The target was a plasmid stabilization system protein from Pasteurellaceae.

Target sequence: MVPEMPPKKYVVSPQAHTNLENIFLNVAFYTCSYQSSEKLFDELFGTFELLALFPTMGIKGNLNGTREFYKRGYRIVYEVQDEYVIILAVLHCKQNIHKE

Starting minibinder sequence: MSEKEKIERLIFKPNDSPEFKKMIDDLIKNTKDEILKKKLKDLKKATSQLDRLKKKLDILRYVEENDEEYDHRLEERIRILERLYKEEEEANQ

In silico complex, binder last:
């Protein structure tokens, strides 16, 4: 099925930028390879493009008005606006979340 | 694979790796953009990590300037290189 509407664009919030930078560098550190981080980034940004095409593809999030989609152990938190999708955060699913 | 995609793949390979050496030589040989060719030659000649990061940033910013549309993936690569450059600069002080 081809989408009948023009696709939305997406934007990446400041928090999501910081999340992505940390993810890239952490994966490179643990795998000793920027190749692994690049591959992960291809998948994450491809997912952002899909969310722009199919904004309801994720599930409703914990915060009112947000949605979530899971990819490769990462939780993508996003919000749907009239003209675009906002990527609010990219968080690792299985880490301890009771911090601070 | 487009010239832009090849550049993006090159940037995060170690300069001393066989893959980097082959890719940069192929890019220098095949590019029709004389400004880009000069920047690639400058990157190939760079020996310190700080200078290598600086030359890689210069190349990605040039590619970004020539894009007609905002490219999220390219922007994020630039952000990562900027962070790596800052960290390398601090380590050298």
């Amino acid at each position: 099925m081809v989408p009948e509407m023009p696709p939305k664009k997406y934007v990446v919030s400041p928090q999501a930028h910081t999340n992505l930078e940390n993810i890239f560098l952490n994966v490179a550190f643990y795998t000793c390879s920027y190749q692994s981080s690049e591959k992960l980034f291809d998948e994450l940004f491809g997912t952002f493009e899909l969310l722009a095409l199919f904004p309801t593809m994720g599930i409703k999030g914990n915060l009112n008005g947000t949605r979530e989609f899971y990819k490769r152990g990462y939780r993508i938190v996003y919000e749907v606006q009239d003209e675009y999708v906002i990527i609010l955060a990219v968080l690792h699913c299985k880490q301890n979340i009771h911090k601070e | 694979m487009s010239e832009k995609e090849k550049i993006e793949r090159l940037i995060f390979k170690p300069n001393d790796s066989p893959e980097f050496k082959k890719m940069i030589d192929d890019l220098i040989k095949n590019t029709k953009d004389e400004i880009l060719k000069k920047k690639l030659k400058d990157l190939k000649k760079a020996t310190s990590q700080l200078d290598r990061l600086k030359k890689k940033l210069d190349i990605l910013r040039y590619v970004e300037e020539n894009d007609e549309e905002y490219d999220h993936r390219l922007e994020e690569r630039i952000r990562i290189l900027e962070r790596l450059y800052k960290e390398e600069e601090e380590a050298n002080q």

Every structure and binding change described here was predicted by computation, and none was measured.

Step 1 was Arg83Tyr, in the binder's fifth helix. The arginine had formed a salt bridge with target Glu21, hydrogen-bonded to Asn22 and rested against Leu25. The variant was predicted to bind far worse than the starting design, which remained the incumbent. No reliable bound arrangement emerged, perhaps because tyrosine could not reproduce the polar contacts of arginine's guanidinium group.

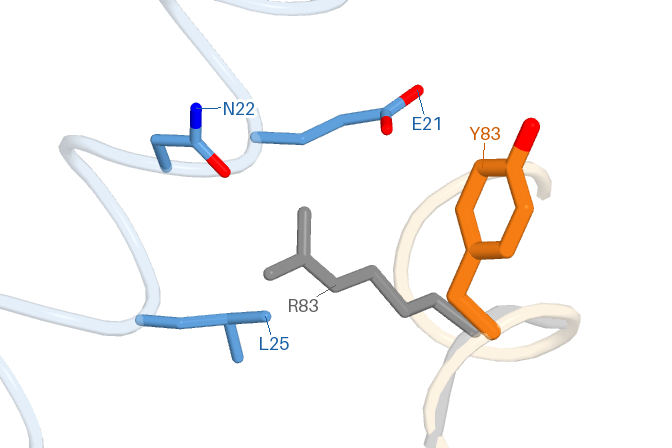
Arg83Tyr laid onto the earlier pose, with the old side chain gray, the new one orange, and target Glu21, Asn22 and Leu25 blue. Each close-up shows one of several predicted models, with close polar atoms joined by dashes; the text follows the consensus of the predictions, so the two can differ.

Step 2 was Phe12Arg/Arg79Met. Binder Phe12, in a loop, had lain against target Phe24, Tyr34 and Glu38, while Arg79, in the fifth helix, touched target His17 and paired with Glu21. The prediction: a much worse binder. It could not be placed with confidence. Losing either the aromatic packing or the salt bridge might have been responsible.

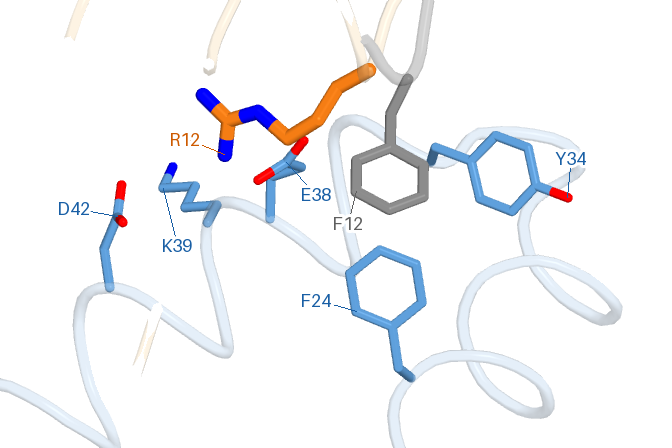
Phe12Arg laid onto the earlier pose, with target Phe24, Tyr34, Glu38, Lys39 and Asp42.

Step 3, Ile59Val/Tyr70His, changed a fourth-helix residue and a loop residue, neither in steady contact with the target. Modelled in the complex, the variant seemed a stronger binder, and it became the incumbent. The new residues made no lasting target contacts either, so the contacts did not explain the gain, and neither substitution could be credited alone.

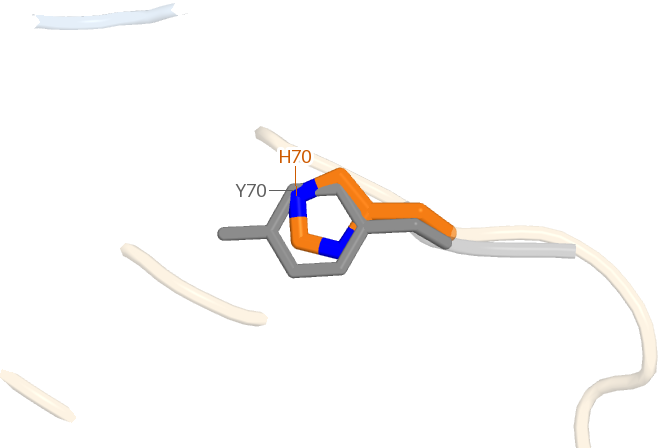
Tyr70His, with no target residue near enough to be drawn.

Step 4 was Phe12Tyr/His72Tyr. Binder Phe12 had touched target Phe24 and Tyr34, while His72, in the fifth helix, lay against target Tyr10 and Phe45 and hydrogen-bonded to the Tyr10 backbone. Checked in silico, this looked like a major downgrade. There was no trustworthy pose to inspect, but the extra hydroxyl at 12 or the larger ring at 72 may have fitted poorly.

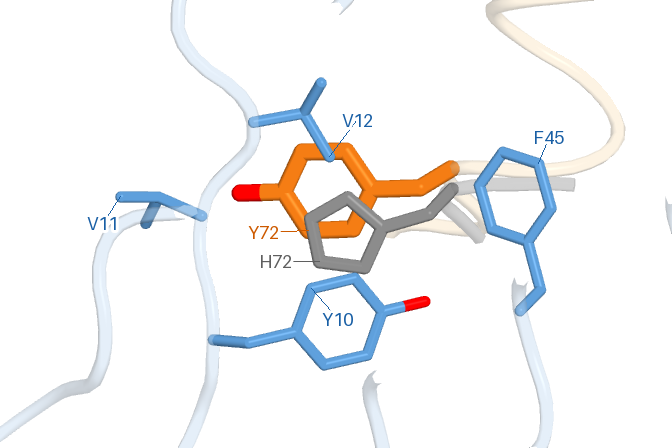
His72Tyr, with target Tyr10, Val11, Val12 and Phe45.

Step 5 was Glu76Ala, in the fifth helix. The glutamate had hydrogen-bonded to target His17, touched Leu20, Phe41 and Phe45, and sat near the like-charged Glu21. The expected effect was stronger binding, and the substitution was kept. Ala76 touched only target Phe45. Binder His72 moved its hydrogen bond from the backbone of target Tyr10 to that of Val12, settling against Val11 and Val12 and leaving Phe45, while binder Arg73 lost its salt bridge to target Asp42. A small nonpolar residue probably suited this hydrophobic patch better than a long, polar one.

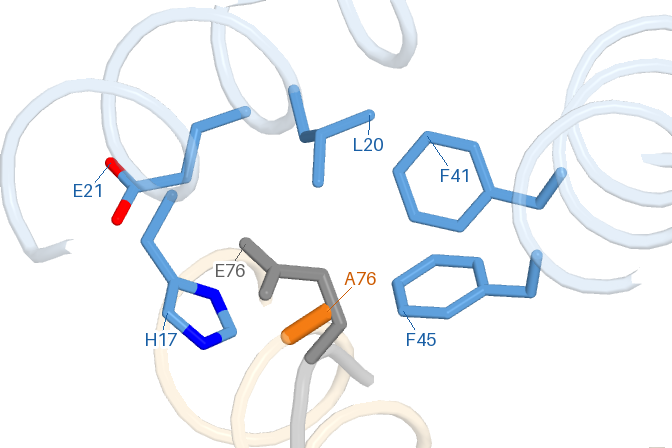
Glu76Ala, with target His17, Leu20, Glu21, Phe41 and Phe45.

Step 6, Arg83Lys, replaced the arginine that engaged target Glu21, Asn22 and Leu25. The binder carrying it was predicted to underperform the incumbent. Lysine still reached Leu25 but made neither the salt bridge nor the hydrogen bond. Positive charge alone was apparently insufficient, and arginine's longer reach and spread of hydrogen-bond donors may have mattered.

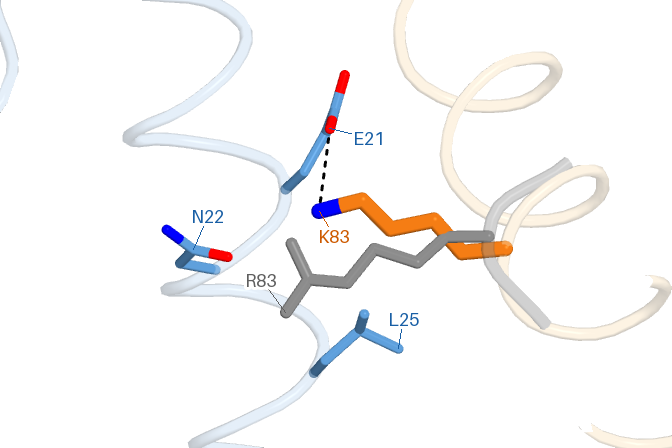
Arg83Lys beside target Glu21, Asn22 and Leu25.

Step 7 was Arg83Met, at the same contact with target Glu21, Asn22 and Leu25. The computed verdict: a far worse binder. No dependable complex was obtained. Methionine can mimic arginine's hydrocarbon stem but not its charged tip, which again suggested that the tip was important.

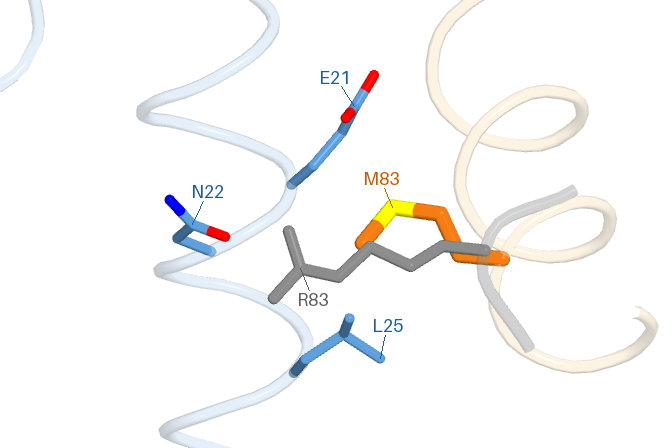
Arg83Met beside target Glu21, Asn22 and Leu25.

Step 8, Phe12Gln, replaced the ring lying against target Phe24 and Tyr34. The modelled variant appeared to bind more weakly than the incumbent. Gln12 hydrogen-bonded to target Glu38 and Asp42 instead. Binder Arg73 switched its salt bridge from target Glu49 to Asp42 and, along with binder Ala76, met target Phe41, while binder Arg9 lost its bridge to target Glu38. The new contacts presumably did not repay the lost aromatic packing.

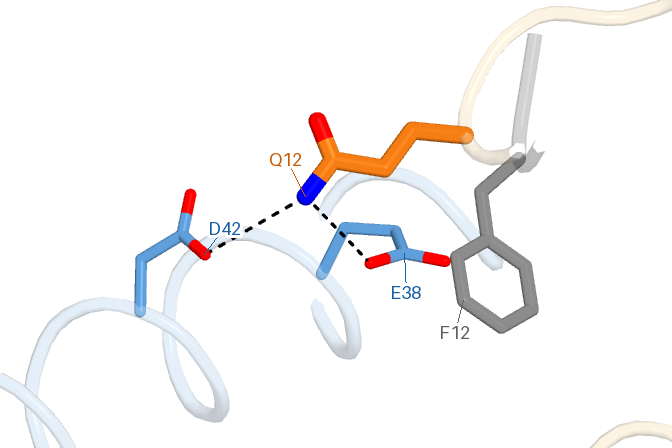
Phe12Gln with target Glu38 and Asp42, the old binder laid onto the new pose.

Step 9 was Arg79Glu, where the arginine had leaned on target His17 and formed a salt bridge with Glu21. The predicted effect was that binding became much weaker. The variant's placement was uncertain, but reversing the charge would be expected to turn attraction to Glu21 into repulsion.

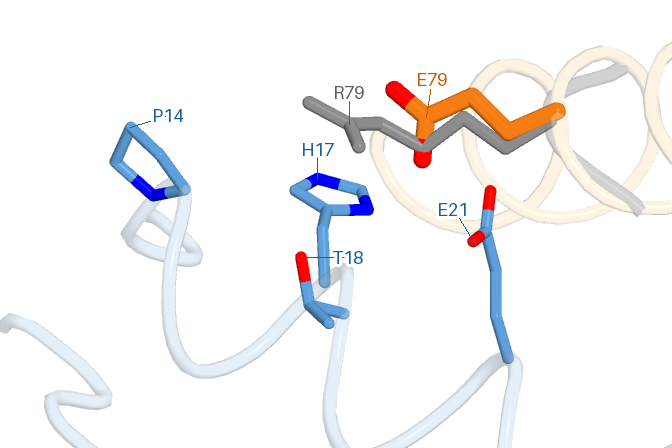
Arg79Glu, with target Pro14, His17, Thr18 and Glu21.

Step 10 was Glu8Met, in the first helix, where the glutamate had only grazed target Glu38. In silico it looked like an upgrade, and it joined the incumbent. Methionine also just brushed Glu38, and the salt bridges from binder Arg9 to target Glu38 and from binder Arg73 to target Glu49 disappeared. Removing a negative charge near an acidic surface may have helped, though the contacts offered no clear explanation.

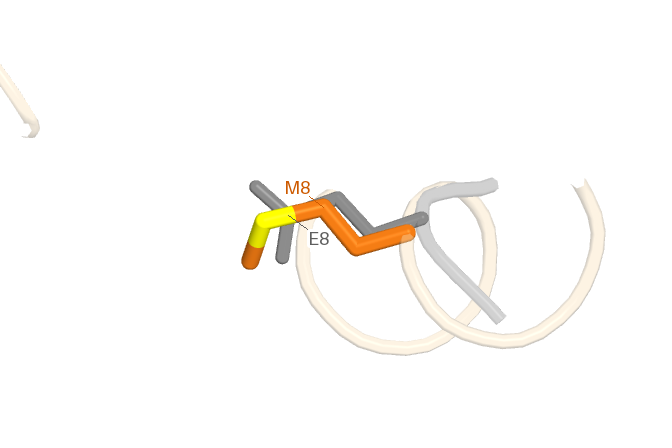
Glu8Met, with no target residue close enough to appear.

Step 11, Glu69Val, replaced a loop residue that had formed a salt bridge with target Lys9. This binder roughly matched the incumbent in predicted binding and was not carried forward. Valine had no persistent target contact, suggesting that the bridge contributed little, as is common for ion pairs exposed to water.

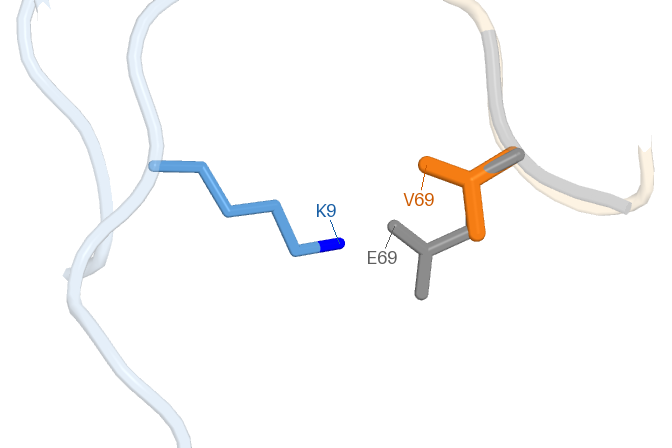
Glu69Val beside target Lys9.

Step 12 was Ala76Gln, where alanine had touched only target Phe45. The modelled result: a worse binder. Glutamine hydrogen-bonded to both the side chain and backbone of target His17 and contacted Leu20, Phe41 and Phe45. Since it resembles the original glutamate without the charge, repulsion was probably not the whole problem at this position. Crowding, or burying a polar group, may have cost more than the added contacts returned.

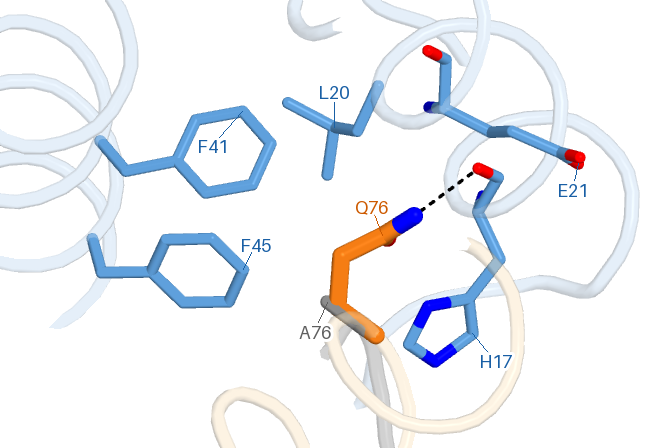
Ala76Gln among target His17, Leu20, Glu21, Phe41 and Phe45.

Step 13 was Leu84Tyr, at a fifth-helix leucine that had rested on target Leu25. In the modelled complex, the variant seemed a far weaker binder. Tyrosine kept that contact and reached target Tyr34, and binder Ala76 gained target Phe41, but binder Ile80 lost touch with target Leu25. The larger ring may have disturbed the seating of the helix.

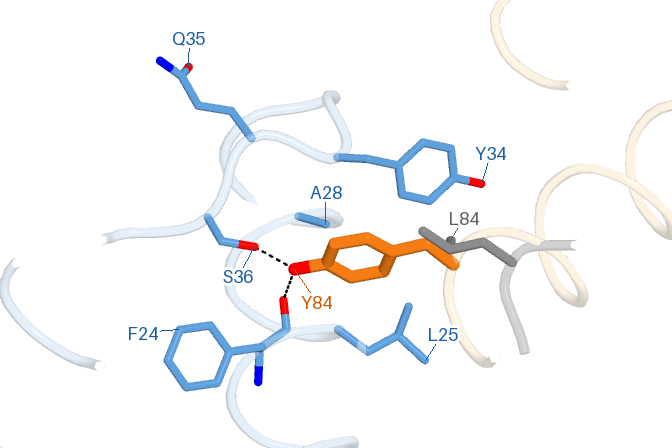
Leu84Tyr, with target Phe24, Leu25, Ala28, Tyr34, Gln35 and Ser36.

Step 14 was Glu69Asp/Arg83Gln. In the incumbent, Glu69 paired with target Lys9, while Arg83 hydrogen-bonded to target Asn22 and lay against Leu25. Binding was predicted to weaken sharply. Asp69 made no steady contact, and Gln83 only skimmed target Glu21 and Leu25. Binder Ile80 and Leu84 both came away from Leu25, although binder Phe12 gained target Glu38. The earlier steps made position 83 the likelier cause, but neither substitution was tested alone.

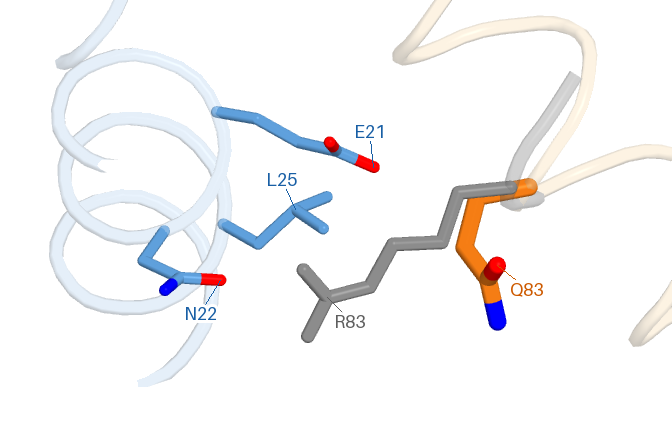
Arg83Gln, with target Glu21, Asn22 and Leu25.

Step 15 was His72Gln/Glu75Lys, both in the fifth helix. His72 had lain along target Tyr10, Val11 and Val12, bonding to the Val12 backbone, and both old residues had hydrogen-bonded to target His17. The computational check suggested a downgrade. Gln72 preserved the strand contacts and Lys75 still touched His17, but both hydrogen bonds to His17 were gone, a plausible source of the loss. Binder Arg79 gained a hydrogen bond to target Thr18, and binder Ile80 lost target Leu25.

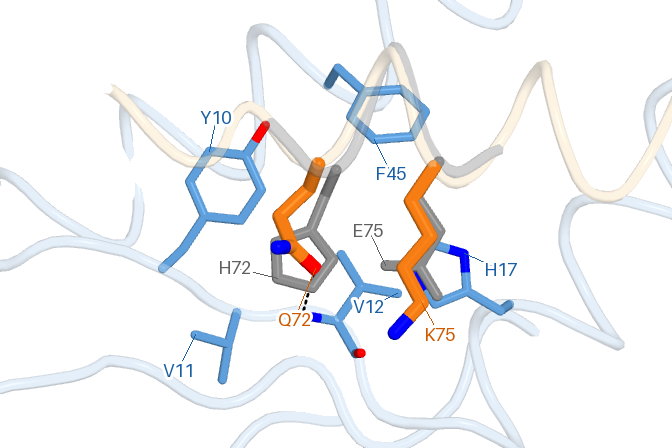
His72Gln/Glu75Lys, with target Tyr10, Val11, Val12, His17 and Phe45.

Step 16 was Phe12Val/Leu84Tyr, replacing the phenylalanine against target Phe24 and Tyr34 and the leucine against target Leu25. This binder was predicted to fall far short of the incumbent. It had no convincing bound position. Leu84Tyr had already fared badly alone, and valine was probably too short to replace the ring, though its share could not be separated.

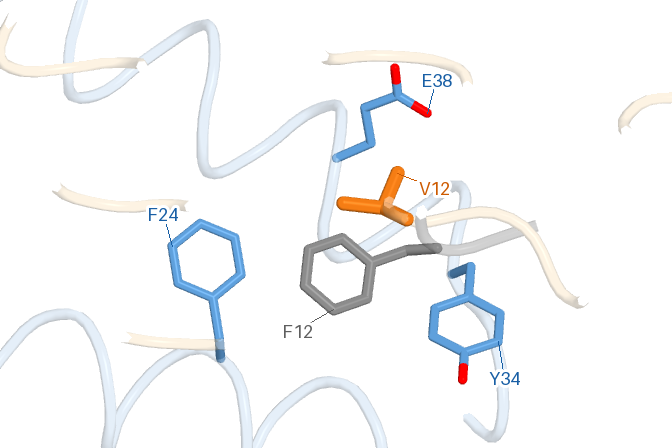
Phe12Val, with target Phe24, Tyr34 and Glu38.

Step 17 was Ala76Leu/Ile80Val. Binder Ala76 had touched target Phe45, while Ile80, a helical turn away, nestled among target Glu21, Phe24, Leu25 and Phe41. The prediction: a much poorer binder. Leu76 contacted target Leu20, Glu21, Phe41 and Phe45, while Val80 retained only Phe24 and Leu25. Excess bulk at 76, reduced packing at 80, or both could have been responsible.

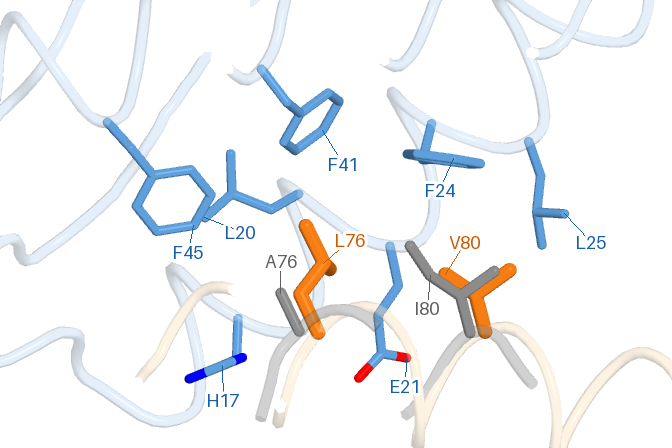
Ala76Leu/Ile80Val, with target His17, Leu20, Glu21, Phe24, Leu25, Phe41 and Phe45.

The best design overall was the incumbent from step 10, carrying Glu8Met/Ile59Val/Tyr70His/Glu76Ala. It was predicted to bind far better than the starting design, with a confidently modelled interface.

Final sequence: MSEKEKIMRLIFKPNDSPEFKKMIDDLIKNTKDEILKKKLKDLKKATSQLDRLKKKLDVLRYVEENDEEHDHRLEARIRILERLYKEEEEANQ

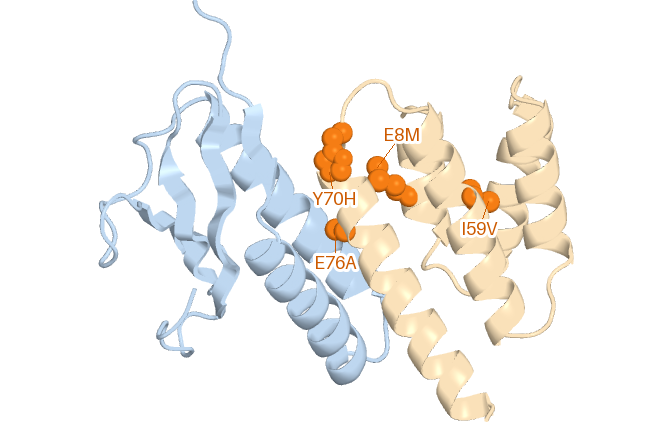
The final complex, with the target pale blue, the binder pale orange and the side chains that differ from the start as orange spheres.

For this target, the predictions favored a binder that laid its fifth helix across the hydrophobic surface formed by target Phe24, Leu25, Phe41 and Phe45. On the binder, that meant a small alanine at 76, isoleucine at 80 and leucine at 84, with a loop phenylalanine at 12 against target Phe24 and Tyr34. Around this core, binder Arg9, Arg77 and Arg79 paired with target Asp42, Glu38 and Glu21 respectively, and binder Arg83 hydrogen-bonded to target Asn22. Binder His72 bonded to the target's strand backbone and, together with binder Glu75, to target His17. The salt bridge from binder position 69 appeared dispensable, and methionine was preferred to glutamate at 8.

The predictions argued against replacing binder Arg83, even with lysine, against an acidic residue at 79, and against giving up the phenylalanine at 12. They also disfavored longer side chains at 76 and tyrosine at 84, even when these reached more of the target.